Mutating a helical minibinder against a four helix bundle protein

The target was a four helix bundle protein from Gammaproteobacteria, possibly one domain of a larger chain: MDLVMEVYRATTGFPDTEKFGLTSQMRRAAVSVPANIAEGAGRGTDREFARFLQIARGSLFELETQNLIAKKLGLLPVSHATQDYINEVFALLSNLLKRMKLANP

The starting binder, 67 residues long, was: SEALKARLFELLKMIVHTFKQLREAIAAGGPNTPRVKALKRRIESLEDELLEVVRQMQEARREEMAQ

The site spanned two helical stretches of the target. One carried P34, I37, A38 and A41 and led through a loop at G44 and T45 toward D46 and F49. The other ran from acidic D84 and E88, past hydrophobic L92 and L96, to R99 and M100. The binder's first helix lay against the region around target I37, E88 and L92, while its second reached from N95 and R99 to the loop.

All structures here were modeled, and every statement about binding is a prediction drawn from those models, with nothing measured. Each round mutated the working design, meaning the best binder so far.

1. K13R changed a first-helix lysine that only grazed target D2. Relative to the starting design, predicted affinity was neither raised nor lowered to any real degree. The arginine also just brushed D2, so exchanging one positive side chain for another at this edge probably changed little. K13 stayed.

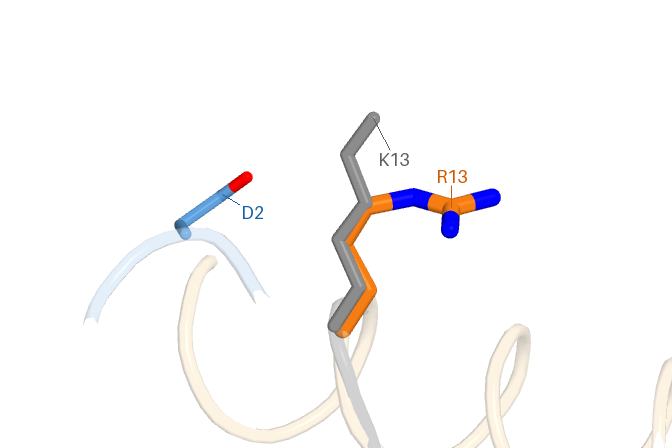
K13R beside target D2, with the old side chain in gray, the new one in orange and target residues in blue. Dashes in these pictures mark polar contacts in a single prediction; the description keeps to bonds found in a majority of the models.

2. E44D+Q58N shortened two second-helix side chains. Binder E44 had made a backbone hydrogen bond to target R99, while Q58 had rested on target G44 and T45 and hydrogen bonded to D46 and the T45 backbone. All told, the variant was predicted to bind more weakly. It had no reliable bound model. Asparagine may have been too short to reach the glutamine's partners, though E44D could also have contributed.

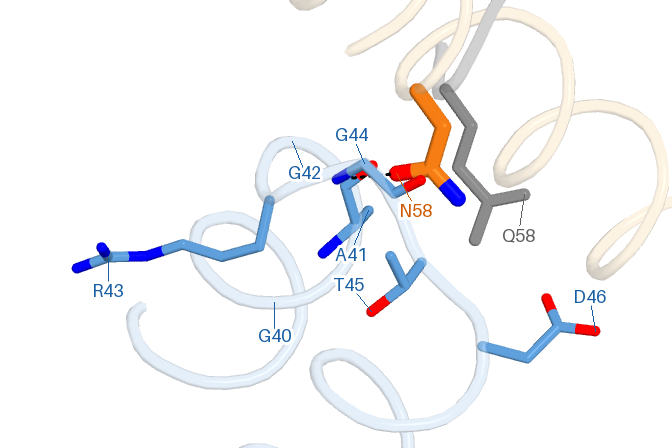
Q58N with the target stretch from G40 to D46.

3. L8M+L12F replaced two first-helix leucines, of which L8 had touched target A38 and L12 had sat against I37 and L92. Once both were introduced, the modeled interaction persisted at about the same strength. M8 additionally reached target I37 and A41, and F12 added V89. Touching more hydrophobic surface brought no evident benefit, and both leucines were retained.

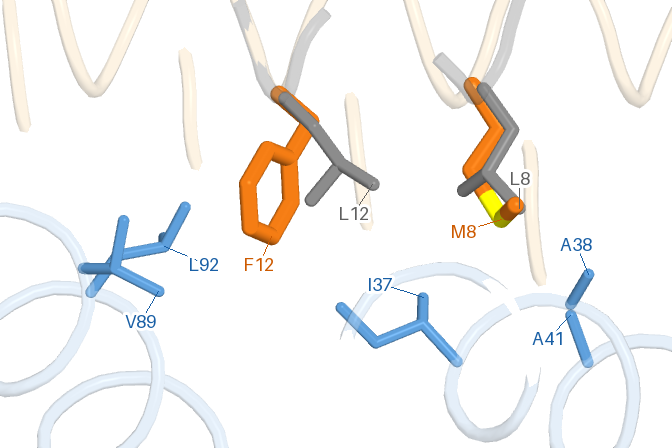
L8M+L12F among target I37, A38, A41, V89 and L92.

4. L8E+Q58Y put an acid in place of the leucine on target A38 and an aromatic ring in place of the glutamine bonded to T45 and D46. The takeaway was that predicted binding deteriorated sharply. The variant could not be placed with confidence. A charge on a nonpolar patch and a bulky ring against the loop were both plausible costs, which this round could not separate.

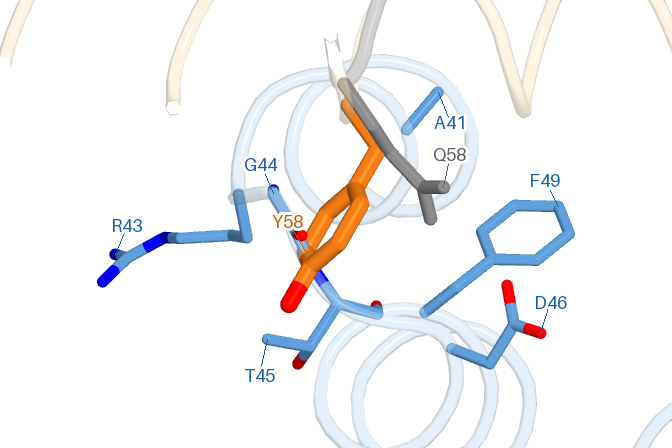
Q58Y laid onto the earlier design's pose, near target A41, G44, T45, D46 and F49.

5. L12K swapped the leucine lying against target I37 and L92 for lysine. Set against the working design, this variant was a far weaker binder in the prediction. No dependable pose emerged. The likely problem was burying a positive charge between hydrophobic side chains, which cannot replace the water that a charged group gives up.

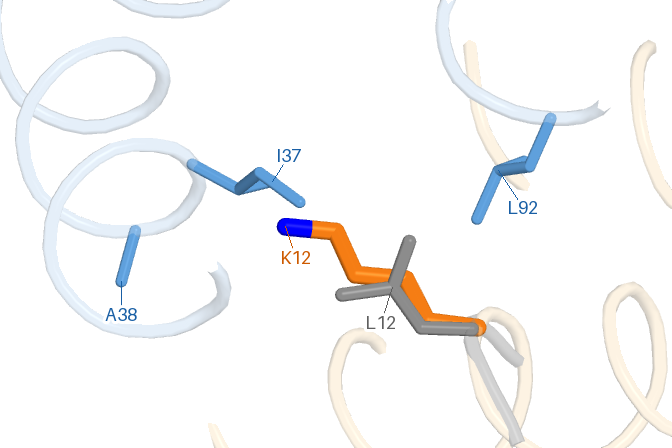
L12K overlaid on the earlier pose, with target I37, A38 and L92.

6. K40R altered a second-helix lysine that had no consistent contact with the target. Computed affinity stayed about level with that of the working design. The arginine found no steady partner either, as might be expected of a conservative change away from the interface, and it was not kept.

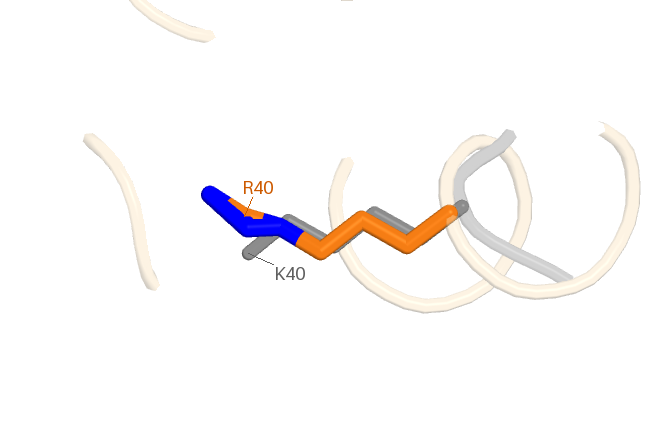
K40R, with no target residue near enough to be drawn.

7. L12Q+R61A changed the leucine on target I37 and L92, along with a second-helix arginine that had hydrogen bonded to the backbone of target G42 and leaned on R43. Overall, the variant was predicted to bind much more strongly, and it became the working design. Q12 still lay against I37 and L92, A61 only skimmed G42 and G44, and binder F9 lost its contact with target A38. These contacts did not explain the gain. Removing a positive charge beside target R43 may have helped, or neutral glutamine may have fitted its spot better, but neither mutation was tried alone.

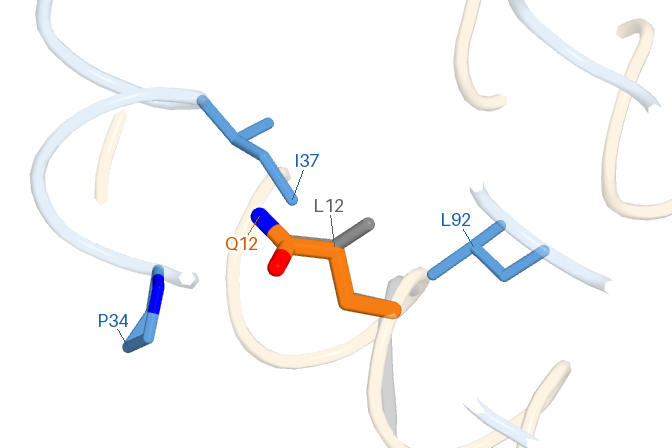
L12Q against target P34, I37 and L92.

8. Q58Y, now by itself, replaced the glutamine that lay along the target loop and bonded to T45 and D46. With the tyrosine introduced, the predicted interaction weakened greatly. There was no trustworthy pose to inspect, but the ring probably could not reproduce the amide's hydrogen bonds in that space. Q58Y might therefore have been enough to cause the loss in round 4, which left the effect of L8E unknown.

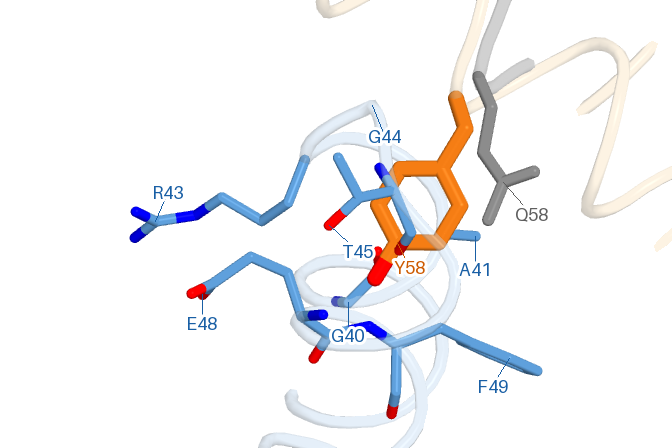
Q58Y superimposed on the earlier pose, near target A41, R43, G44, T45 and F49.

9. E47Q neutralized a second-helix glutamate that had touched target N95 and R99, hydrogen bonding to the former and forming a salt bridge with the latter. The upshot was that predicted binding deteriorated. Q47 still touched both residues and kept the hydrogen bond, and binder F9 regained target A38, but the salt bridge was gone. Losing the charge pair while keeping an equally long side chain, with little compensation nearby, may have been the cost.

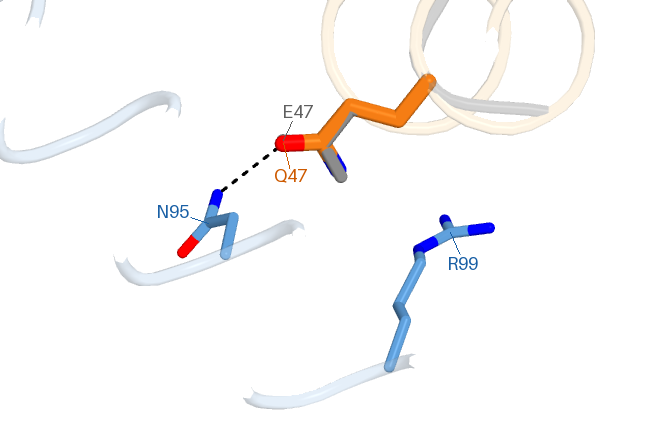
E47Q beside target N95 and R99.

10. F9R+F19V removed two aromatic rings from the first helix. F9 had rested on target P34, and F19 had covered E88, A91 and L92. Compared with the working design, the variant was expected to be a far weaker binder. Its placement was uncertain. Valine probably left a gap over L92, and arginine seemed a poor partner for a nonpolar proline, so either could have been responsible.

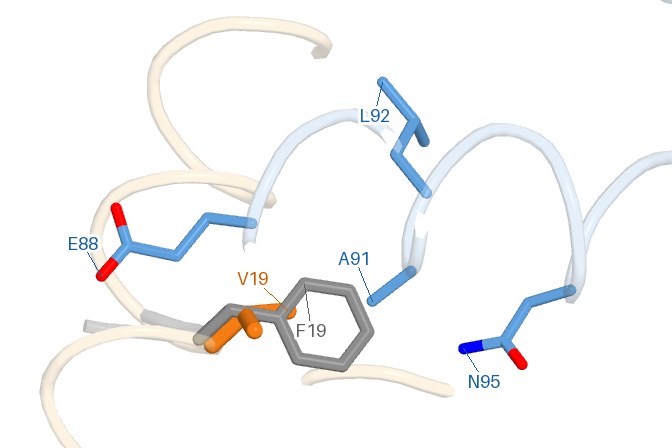
F19V with target E88, A91, L92 and N95.

11. Q12F put phenylalanine where glutamine had contacted target I37 and L92. Relative to the working design, predicted affinity was lowered. F12 kept those contacts and added target V89, while binder V16 lost V89 and F9 regained A38. The ring may have displaced its neighbor more than it improved the packing. With A61 held constant, this round showed a preference for glutamine over phenylalanine, even beside hydrophobic residues.

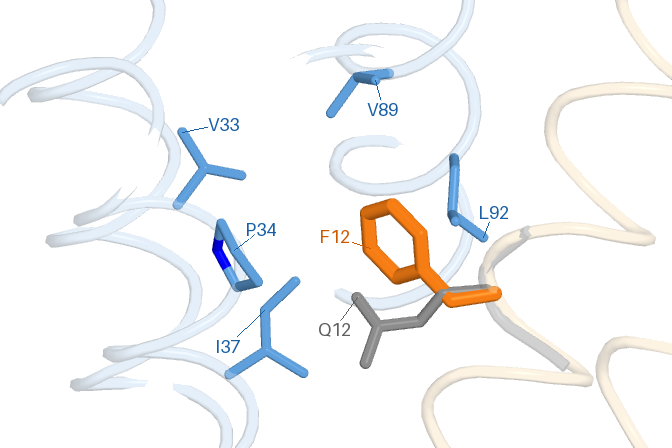
Q12F among target V33, P34, I37, V89 and L92.

12. Q12M+F19Y changed the glutamine on target I37 and L92 and added a hydroxyl to the ring on E88, A91 and L92. Taken together, the mutations gave much weaker computed binding. M12 kept the same partners and binder F9 regained target A38, while Y19 hydrogen bonded to N95 but no longer touched L92. The new bond may have been a poor trade for hydrophobic packing, although methionine's share was not isolated.

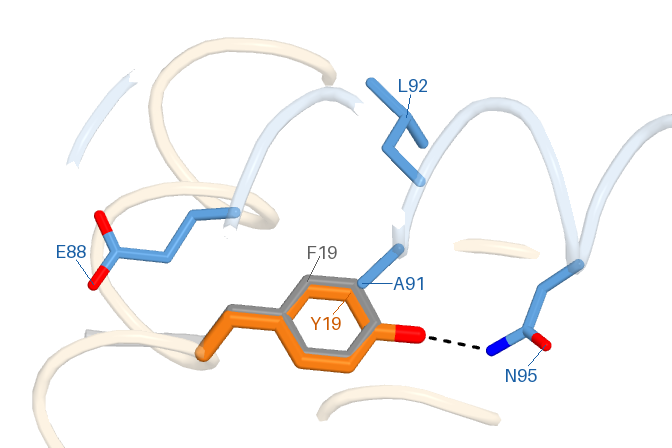
F19Y near target E88, A91, L92 and N95.

13. Q12I+V54Y replaced that same glutamine on target I37 and L92, plus a second-helix valine tucked against target A41 and F49. Once these went in, the modeled interaction weakened severely. No convincing bound arrangement was found. Tyrosine was plausibly too large for the valine's space, though branched isoleucine at position 12 may also have fitted badly.

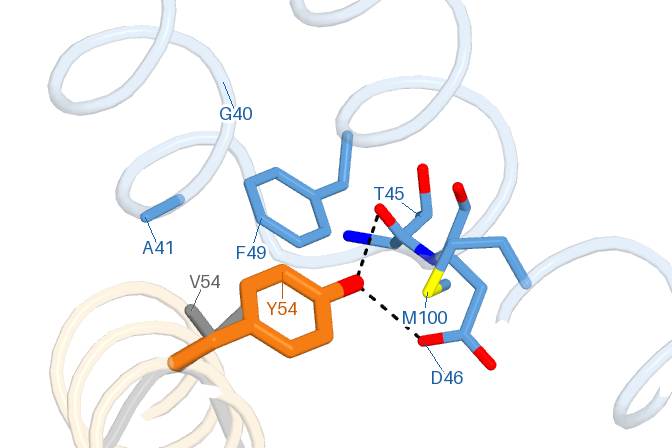
V54Y with target A41, T45, D46, F49 and M100.

14. Q58L exchanged the glutamine bonded to target T45 and D46 for a nonpolar side chain of roughly similar size. In short, predicted binding deteriorated steeply. The pose was again unreliable. Since leucine and tyrosine had each done poorly alone, the missing amide looked a better common explanation than bulk.

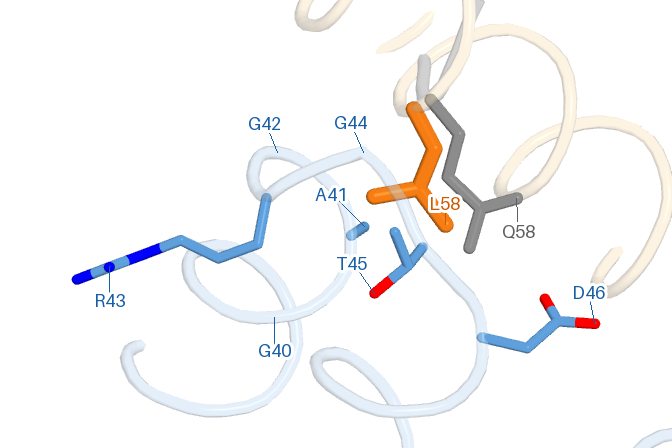
Q58L placed on the earlier pose, alongside target G40 through D46.

15. K20R changed a first-helix lysine that had lain against target E88. Set against the working design, the variant was a stronger predicted binder, and R20 was carried forward. The arginine formed a salt bridge with E88, and it both touched and hydrogen bonded to target Y85. Its broad guanidinium group probably let it engage the two together. The same substitution had made little difference at positions 13 and 40, where close partners were lacking.

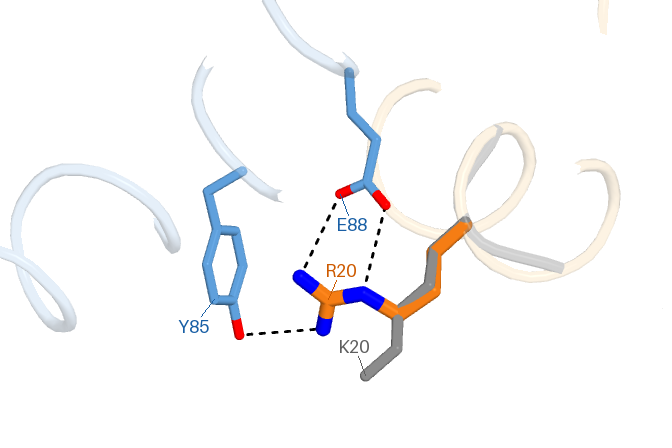
K20R with target Y85 and E88.

16. V16R+L51F altered the first-helix valine on target V89 and the second-helix leucine against L96, R99 and M100. Computed affinity fell far below that of the working design. The modeling did not settle on a credible complex. A large charged residue facing V89, a rigid ring crowding the leucine's space, or both could have disrupted the fit.

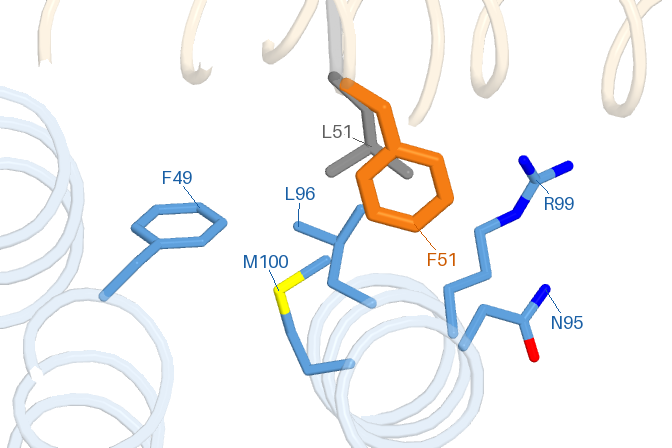
L51F laid onto the earlier pose, among target F49, N95, L96, R99 and M100.

17. D48E+L50Y enlarged two second-helix residues, the aspartate salt-bridged to target R99 and the leucine resting on L96. All told, the variant was predicted to bind much more weakly. Without a dependable pose, the cause remained open. Tyrosine crowding L96 seemed the likelier problem, but the longer acid might also have upset the pairing with R99.

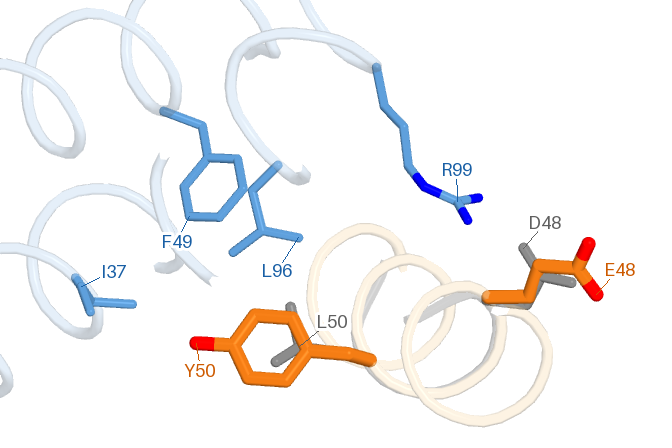
D48E+L50Y near target I37, F49, L96 and R99.

18. E47T put a short, neutral side chain in place of the glutamate that hydrogen bonded to target N95 and paired with R99. Once it was introduced, the predicted interaction strengthened, and the mutation was kept. T47 retained the N95 hydrogen bond and still touched R99, which now formed a salt bridge with binder E44. Binder V16 also gained target L92, while L51 lost L96. Both E47Q and E47T removed the charge, so the difference may have been that compact threonine let R99 take another acidic partner.

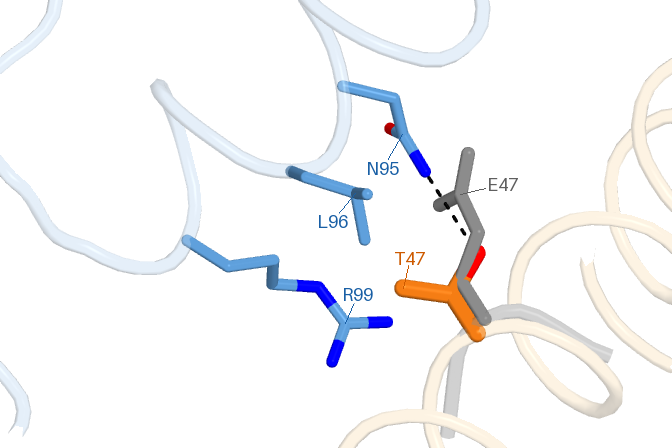
E47T beside target N95, L96 and R99.

The best design overall was L12Q+K20R+E47T+R61A, which had a confidently modeled interface and was predicted to bind far more strongly than the start: SEALKARLFELQKMIVHTFRQLREAIAAGGPNTPRVKALKRRIESLTDELLEVVRQMQEAAREEMAQ

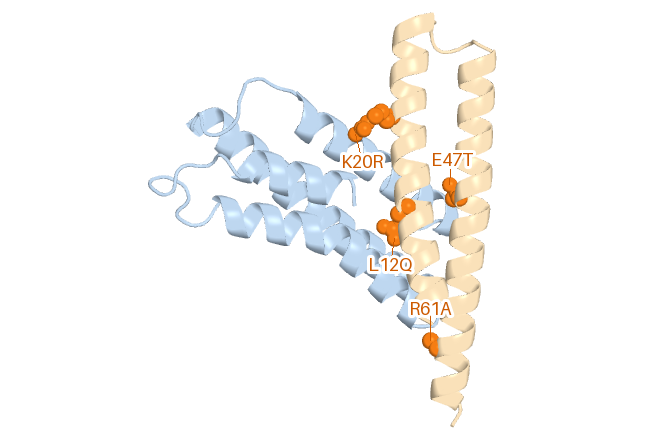
The final complex, with the target in pale blue, the binder in pale orange and the side chains that differ from the start as orange spheres.

For this target, the predictions favored a closely fitted hydrophobic center. Binder I15, V16 and F19 gathered around target L92, L8 and F9 covered A38 and P34, and L50, L51, V54 and M57 met the surface formed by L96, M100, F49 and A41. Variants that put charges or larger rings into this group, or altered F19, fared much worse, although all of that evidence came from paired mutations. At binder position 12, neutral glutamine was preferred to phenylalanine, and lysine was strongly disfavored.

Around that center, the predictions favored polar side chains of the appropriate reach: glutamine at binder position 58 for target T45 and D46, arginine at 20 for Y85 and E88, and threonine at 47 for N95, with binder E44 and D48 pairing with target R99. Alanine at 61 belonged to the favored combination, though its own contribution was unknown. The clearest things to avoid were a positive charge against target I37 and L92, and leucine or tyrosine in place of the glutamine that held the target loop.